The target was a Panacea domain-containing protein from Cyanophyceae. Its site combined a helical face, rich in aromatic and aliphatic side chains, with neighbouring loops bearing acidic residues. The binder was a nanobody of 123 residues.

Target sequence: MTTITTVTTASQLADYYIRFANDVGSYLSNHKLQKLLYYAQAWYLAFEDTPLFDEDFEAWVHGPTIPALFYEYKEQFDWKPILKEV

Starting nanobody: QVQLVESGGGLVQAGGSLRLSCAASGSISDYGVFGWYRQAPGKERELVAAILSDGPSMYADSVKGRFTISRDNAKNTVYLQMNSLKPEDTAVYYCNFKDLSGYRFYGGYKEYWGKGTPVTVSS

The predicted pose of the binder on its target:
């Protein structure tokens, strides 16, 4: 049995960001999503001294990236918006 | 192995300025957050300013407009320019780095602290 030790997961936060953006008529690309997740984790760590989620970033050419999450949306090109119902 | 070394602290009159430096030695990732924290006697340590590897910065309300954090990526050095200093800014200032890339799954980051540099602001 595994105990969850963080407030959320990167996947859950990504879903929240995508749905929020779409609800207000805005759209996120895969790269923009990754940058928002990076900012959320970094600022949460700075203020709370504990990670917001457990997933690790890798140093990719286009910036810090969580690989599993990037590939979840890879069928949408980096410049193409990710759309989800609210 | 990463070591953080602060410098630039000292005694300064109210209204004056100091510039703190934090030099990182060893191999650090390009992704993470540098932070300046401070702790005054009898108080809890508090975040003063933080900067990400790609430049965005944030500040505690108490220092906004007076302090500026900046980073020289070529030298792996972070600076805190402290202007319009007040006696309330008297504290030991610590540099911190939280590495968010390539770390083992536990915690999602690796953390480093400097030993601190004292700053005293006289009235």
């Amino acid at each position: 049995m595994t105990t969850i030790t963080t407030v959320t997961t990167a996947s859950q936060l990504a879903d929240y960001y995508i749905r929020f953006a779409n609800d207000v008529g805005s759209y996120l690309s895969n790269h923009k999503l990754q940058k928002l997740l990076y900012y959320a984790q970094a600022w949460y760590l700075a203020f709370e001294d504990t990670p917001l989620f457990d997933e690790d970033f890798e140093a990719w050419v286009h910036g810090p990236t969580i690989p599993a999450l990037f590939y979840e949306y890879k069928e949408q090109f980096d410049w193409k918006p990710i759309l989800k119902e609210v | 192995q990463v070591q953080l070394v602060e410098s630039g602290g000292g005694l300064v009159q109210a209204g004056g300025s100091l510039r703190l430096s934090c030099a990182a030695s060893g191999s650090i990732s390009d992704y993470g957050v540098f932070g300046w924290y401070r702790q005054a006697p009898g108080k809890e340590r508090e975040l003063v300013a933080a900067i990400l590897s790609d430049g965005p910065s944030m500040y505690a309300d108490s220092v906004k407009g007076r302090f500026t954090i900046s980073r020289d990526n070529a030298k792996n050095t972070v600076y805190l320019q402290m202007n319009s200093l007040k006696p309330e800014d008297t504290a030991v200032y610590y540099c911190n780095f939280k590495d968010l890339s390539g770390y083992r799954f536990y915690g999602g980051y690796k953390e480093y602290w400097g030993k601190g540099t004292p700053v005293t602001v006289s009235s």

All structures and binding effects were computed rather than measured. Numbering ran sequentially along each chain, not by an antibody scheme, and substitutions always refer to the binder. Each step modified the running best, initially the starting nanobody, and was compared with it.

## Step 1: L52F, S101N

In CDR2, L52 rested against target Y39, A42 and W43, while S101 in CDR3 grazed target F57. The prediction for L52F with S101N was a large loss for binding. No reliable complex emerged. Phenylalanine may have been too bulky for the space leucine filled, though S101N could have contributed.

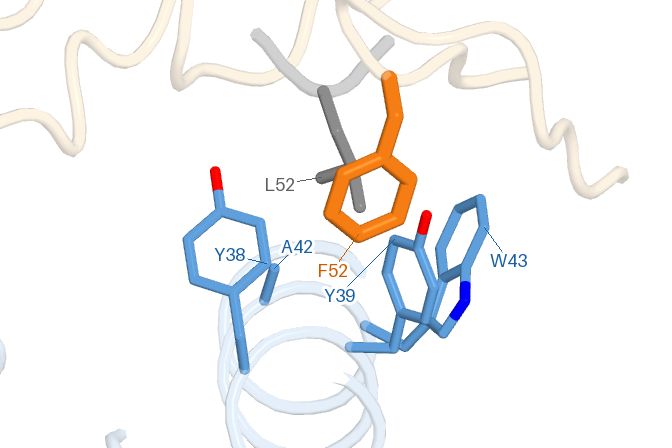
L52F beside target Y38, Y39, A42 and W43, with the old side chain gray, the new one orange and target residues blue. Here and below, any dashes link polar atoms that lie close in one sampled model; the text follows the consensus of the predictions, so the two can differ.

## Step 2: L52Q, G108A

L52Q altered the same leucine, and G108A replaced a CDR3 glycine at the fringe of target D56. For predicted binding, the pair was very harmful. The binder could not be placed with confidence, plausibly because a polar amide suited leucine's hydrophobic surroundings poorly.

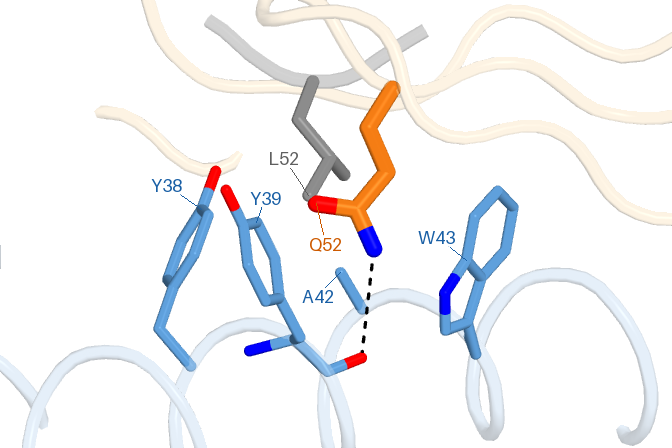
L52Q with target Y38, Y39, A42 and W43.

## Step 3: G32Y, L52V, M58F, K98A

Besides L52, this step changed G32 in CDR1, whose backbone hydrogen-bonded to target Y38; M58 in CDR2, which covered target W43 and F47; and K98 in CDR3, which met target L45 and formed a salt bridge with target D49. A large loss in affinity was predicted. Without a dependable pose, crowding, a shortened hydrophobic side chain and the missing charge all remained possible causes.

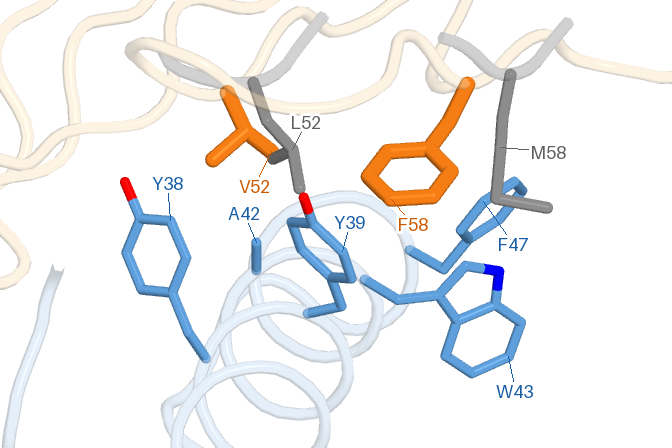
L52V and M58F with target Y38, Y39, A42, W43 and F47.

## Step 4: G108N, Y109R

G108 skirted target D56, and Y109 in CDR3 lay against target L45 and P51 while hydrogen-bonding to the backbone of target D49. According to the prediction, G108N and Y109R made the binder no better or worse at holding the target. R109 retained only L45, and N108 made no lasting contact, suggesting that the tyrosine was dispensable.

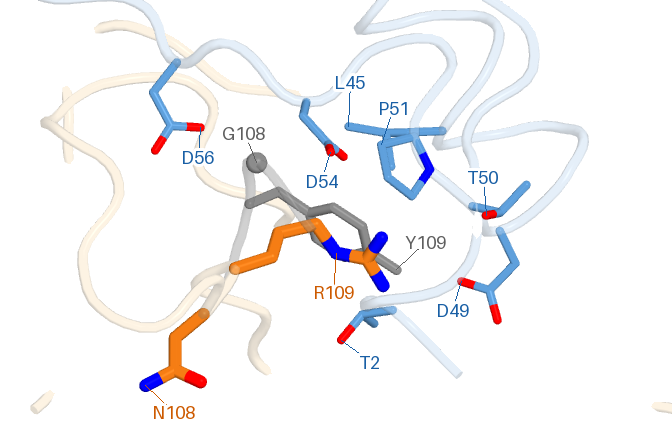
Y109R and G108N near target L45, D49, P51 and D56.

## Step 5: Y31N, V33I, S53A, Y103G

In CDR1, Y31 touched target Y38, A59, G63 and P64, and V33 touched target A42. S53 in CDR2 and Y103 in CDR3 brushed target Y38 and D56, respectively. The four substitutions amounted to a predicted loss for binding. The complex was too uncertain to reveal which mattered.

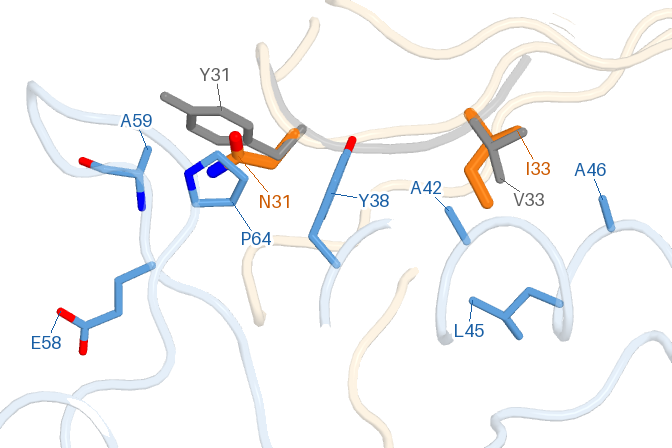
Y31N and V33I with target Y38, A42, A59 and P64.

## Step 6: Y31N, Y109R

This pairing removed the tyrosines lying against target Y38 and P64 and against target L45 and P51. For modelled binding, it was inconsequential. N31 kept only P64. R109 preserved the hydrogen bond to target D49 and added a salt bridge there, perhaps offsetting two other losses: the bridge from binder R45 to D49 and the backbone bond from binder G102 to target F57.

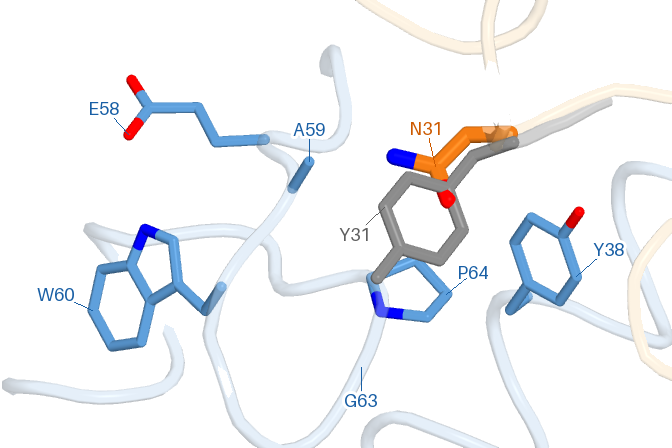
Y31N near target Y38, A59, G63 and P64.

## Step 7: Y31N, L100I, R104G, F105L

Y31N now accompanied three CDR3 substitutions. L100 had nestled among target Q41, A42, L45 and F57, bonding backbone to backbone with F57; R104 had grazed target D56, and F105 had no consistent partner. Predicted affinity showed no real difference. N31 again reached only P64, I100 met target Y38 and A42, and G104 and L105 skimmed D56. The contacts did not explain why this thinner interface fared equally well.

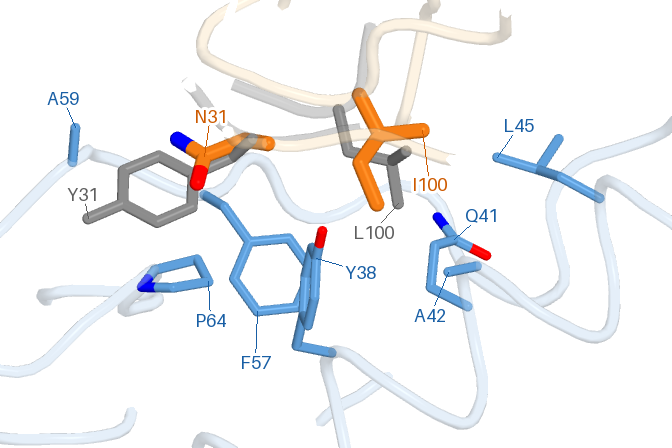
L100I and Y31N with target Y38, A42, L45, F57 and P64.

## Step 8: Y31K, G32K

Lysines replaced Y31, on the patch around target P64, and G32, whose backbone bonded to target Y38. The model made this binder much worse at holding the target, and offered no trustworthy pose. Charges beside a largely nonpolar patch may have been costly, or position 32 may have lacked room for a large side chain.

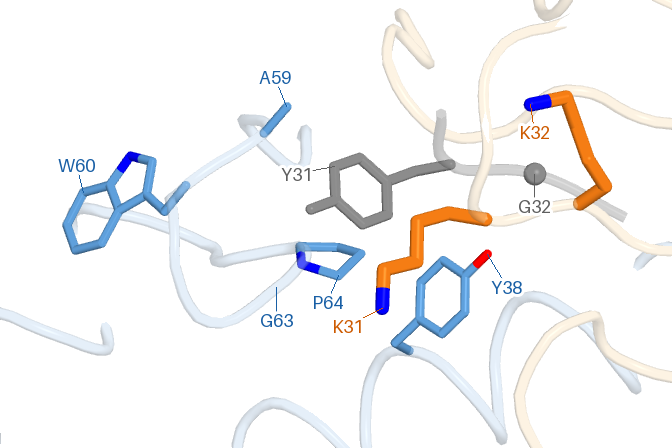
Y31K and G32K with target Y38, A59, G63 and P64.

## Step 9: Y31L, K110Y

Y31L exchanged the ring against target Y38, A59, G63 and P64 for a branched aliphatic group, and K110Y changed a CDR3 residue with no persistent contact. The result was a predicted gain for binding, and this design became the running best. L31 gave up G63 but reached target F57 and E58, whereas Y110 remained unengaged. A closer fit at position 31 was the likelier cause, although neither substitution was tried alone.

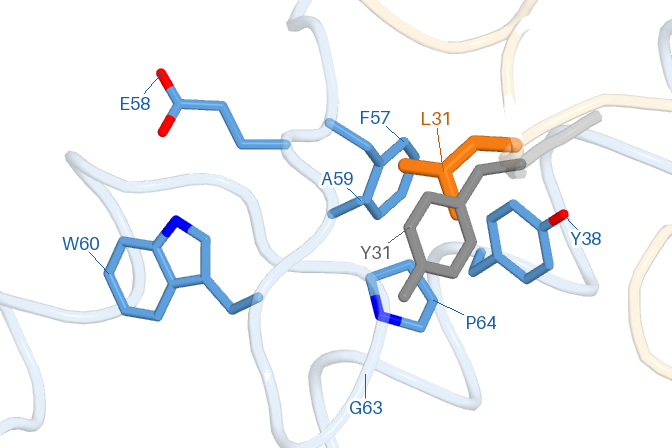
Y31L with target Y38, F57, E58, A59 and P64.

## Step 10: V33A, Y106M

In the running best, V33 lightly touched target A42 and A46, and Y106 in CDR3 leaned on target I4. For computed binding, V33A with Y106M was harmful. Neither replacement maintained a contact, and binder L100 lost target Q41 and its backbone bond to target F57. The original residues may have helped seat CDR3.

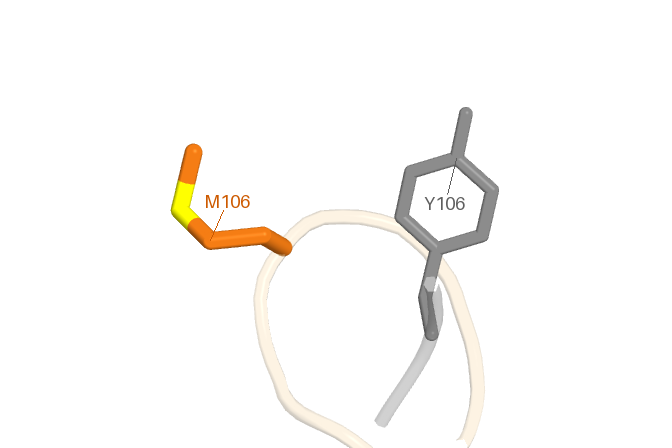
Y106M, with the old binder laid onto the new pose and no target residue close enough to be drawn.

## Step 11: L31I, D54V

L31 occupied the patch formed by target Y38, F57, E58, A59 and P64, and binder D54 in CDR2 hydrogen-bonded to target Y39. L31I with D54V gave a predicted loss in affinity. I31 kept all of leucine's partners, but V54 only brushed the two tyrosines, and binder S53 lost a hydrogen bond to Y38. This pointed to D54V, since valine's side chain cannot accept a tyrosine hydroxyl's hydrogen bond.

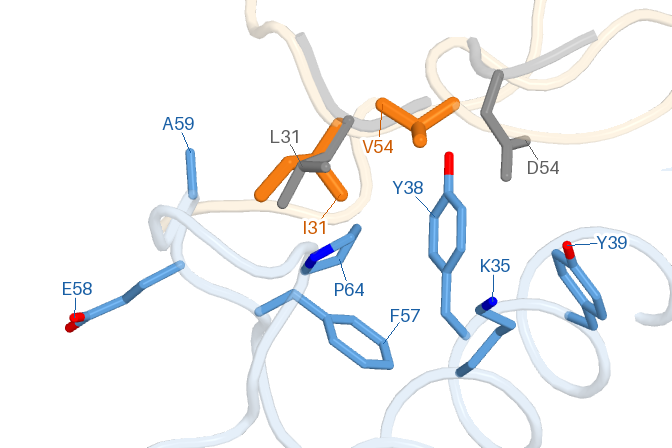
L31I and D54V with target Y38, Y39, F57 and P64.

## Step 12: L31W, A50V, L100W, S101A

Tryptophans replaced L31 and L100, both adjoining target Y38 and F57. A50V enlarged a CDR2 residue against target W43, and S101A altered a marginal contact with F57. According to the prediction, the binder became far worse at holding the target. No credible arrangement was found, and overfilling the interface was a reasonable suspicion.

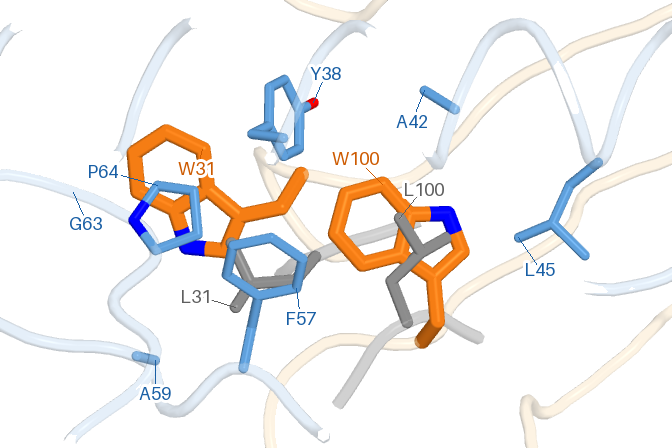
L100W and L31W with target Y38, A42, L45, F57 and P64.

## Step 13: A50R, G102S

A50 faced target W43, while G102 in CDR3 lay at the edge of target D56 and F57. A50R with G102S was modelled as a large loss for binding. The binder's position was left unresolved. Arginine may not have fitted where a methyl group had, and serine may have restricted the loop.

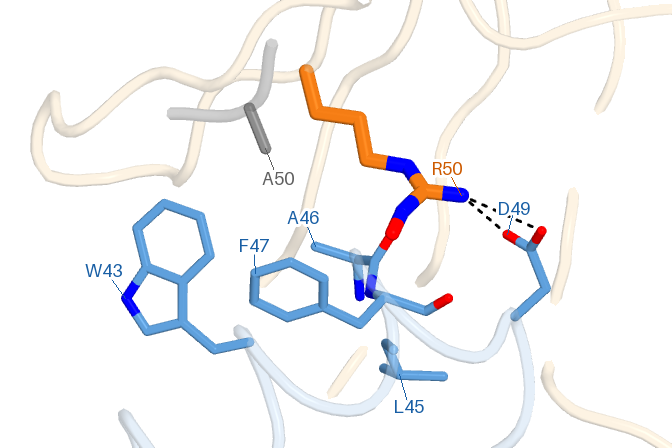
A50R with target W43, A46, F47 and D49.

## Step 14: S57N, L100I

S57 in CDR2 grazed target W43, and L100 contacted target Y38, Q41, A42 and L45 and the backbone of F57. For predicted binding, S57N with L100I was inconsequential. N57 stayed peripheral and I100 preserved the packing, although the F57 bond and one from the binder's R104 backbone to target D56 disappeared. Either leucine or isoleucine seemed adequate here.

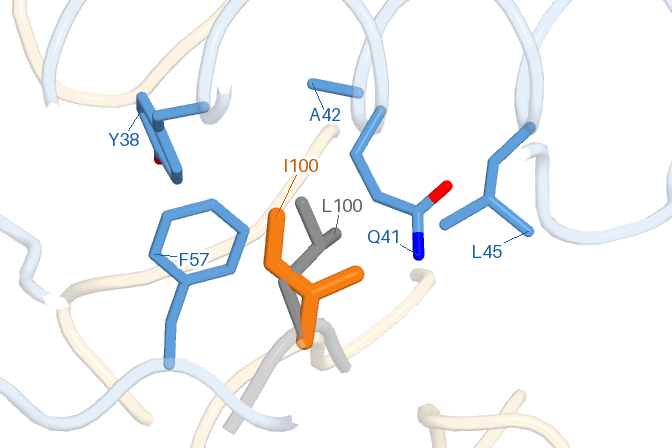
L100I with target Y38, Q41, A42, L45 and F57.

## Step 15: Y103V, F105L

Both substitutions shrank aromatic CDR3 residues: Y103 had skimmed target D56, and F105 had no regular partner. The prediction was a gain in affinity, making this the running best. V103 settled against target P51 and D54, and the backbones of V103 and L105 hydrogen-bonded to D56. Binder R104 gained packing, a salt bridge and a backbone bond with target D54. Smaller side chains apparently let the loop approach this acidic stretch.

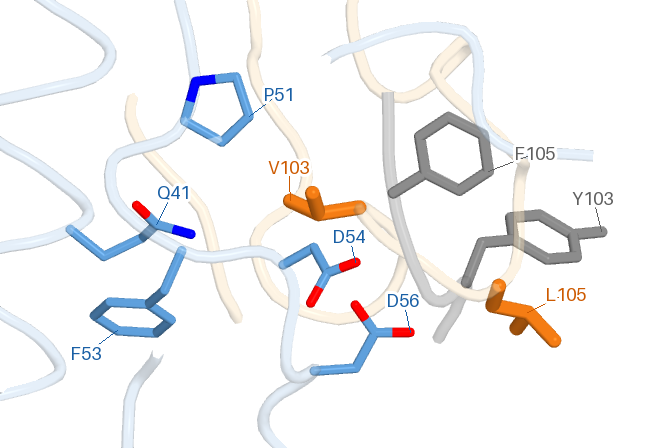
Y103V and F105L near target P51, D54 and D56, with the old binder laid onto the new pose.

## Step 16: L31I, M58N, R104K, E111K

L31 sat between target Y38 and P64, M58 covered target W43 and F47, and R104 engaged target D54, E55 and D56. E111 in CDR3 placed a negative charge near target D49. The model rated the substituted binder better at holding the target, and it became the running best.

K111 formed a salt bridge with D49 and hydrogen-bonded to its backbone. Turning repulsion into attraction was the most plausible benefit, though it was not isolated. I31 and N58 kept their partners, while K104 stayed against target D54 and bonded to D56 but lacked arginine's salt bridge. Target Y38 lost its bond to binder G32, gaining one from binder D54 and contact with L52.

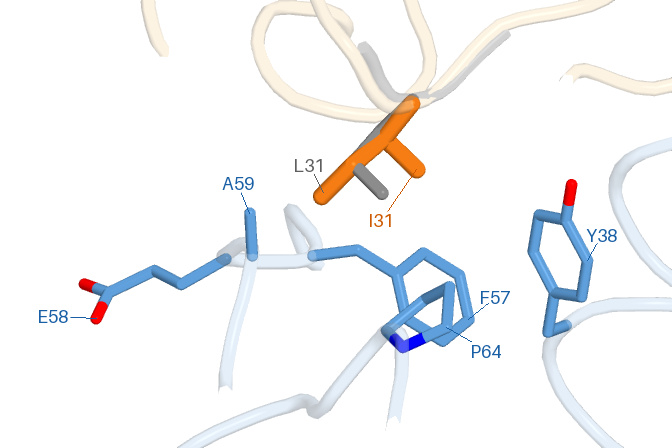
L31I with target Y38, F57, E58, A59 and P64.

## Step 17: V33K, N58Y, S101G, Y110P

V33 bordered target A42 and A46, N58 met target W43 and F47, and S101 brushed target D56 and F57. Y110 by now rested on target L45 and P51. These substitutions brought a large predicted loss for binding. With no convincing pose, a buried charge, an oversized ring or an altered CDR3 backbone could each have been responsible.

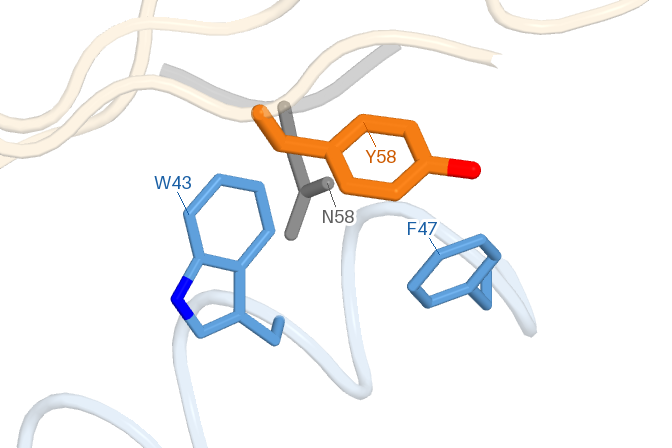
N58Y with target W43 and F47.

## Step 18: I31Y, S53K, K98M, K104H

I31 filled the patch beside target F57, S53 grazed target Y38, K98 paired with target D49, and K104 engaged target D54 and D56. For computed binding, the combination was very harmful. Y31 regained target G63 but lost F57 and E58, M98 kept target L45 without the salt bridge, and K53 and H104 made no sustained contact. Binder G32 and A50 recovered contacts, but L52 and D54 withdrew from Y38. Weakening the hold on the acidic loop probably contributed.

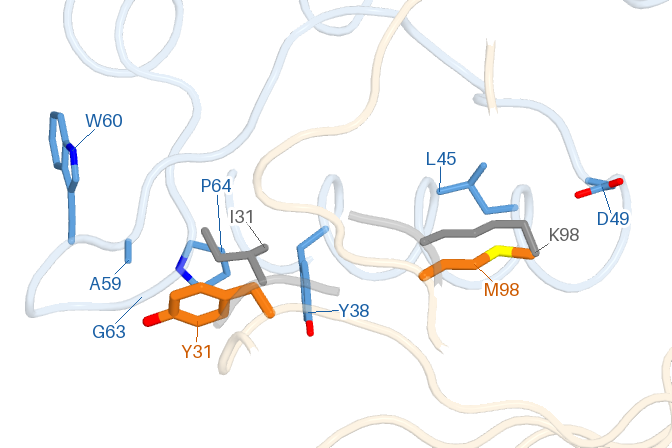
I31Y and K98M with target Y38, L45, D49 and P64.

## What the predictions favored

The best design came from step 16 and carried Y31I, M58N, Y103V, R104K, F105L, K110Y and E111K. It was predicted to bind far better than the start, with moderate confidence in its interface.

Final nanobody: QVQLVESGGGLVQAGGSLRLSCAASGSISDIGVFGWYRQAPGKERELVAAILSDGPSNYADSVKGRFTISRDNAKNTVYLQMNSLKPEDTAVYYCNFKDLSGVKLYGGYYKYWGKGTPVTVSS

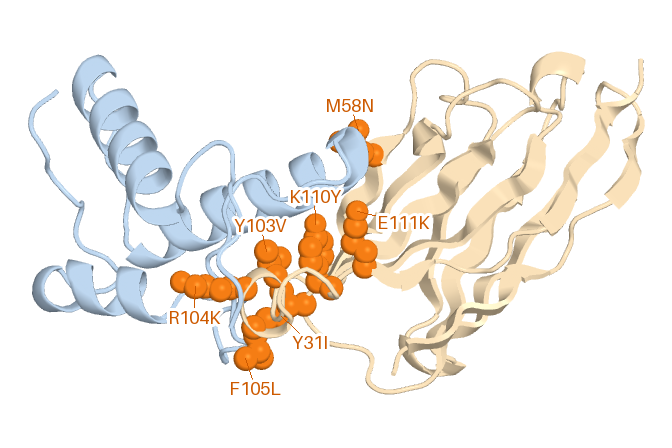
The final complex, with the target pale blue, the binder pale orange and side chains that differ from the start as orange spheres.

Against the target's helical face and adjoining patch, the predictions favored medium-sized aliphatic side chains: leucine or isoleucine at binder positions 31 and 100, and leucine at 52. Binder D54 supplied an acceptor for target Y38 and Y39, while framework Y37 and L47 held the region of target A46 and F47. Along the acidic loop, the models preferred lysines at 98 and 111 opposite target D49, and valine at 103, a basic residue at 104 and leucine at 105, with backbones bonded to target D56.

The changes to avoid, all inferred from combined substitutions, were enlarging binder G32 or A50, replacing L52 or V33, putting an aromatic ring at 58 or tryptophan at 31 or 100, and removing the carboxylate at 54 or the positive charge at 98.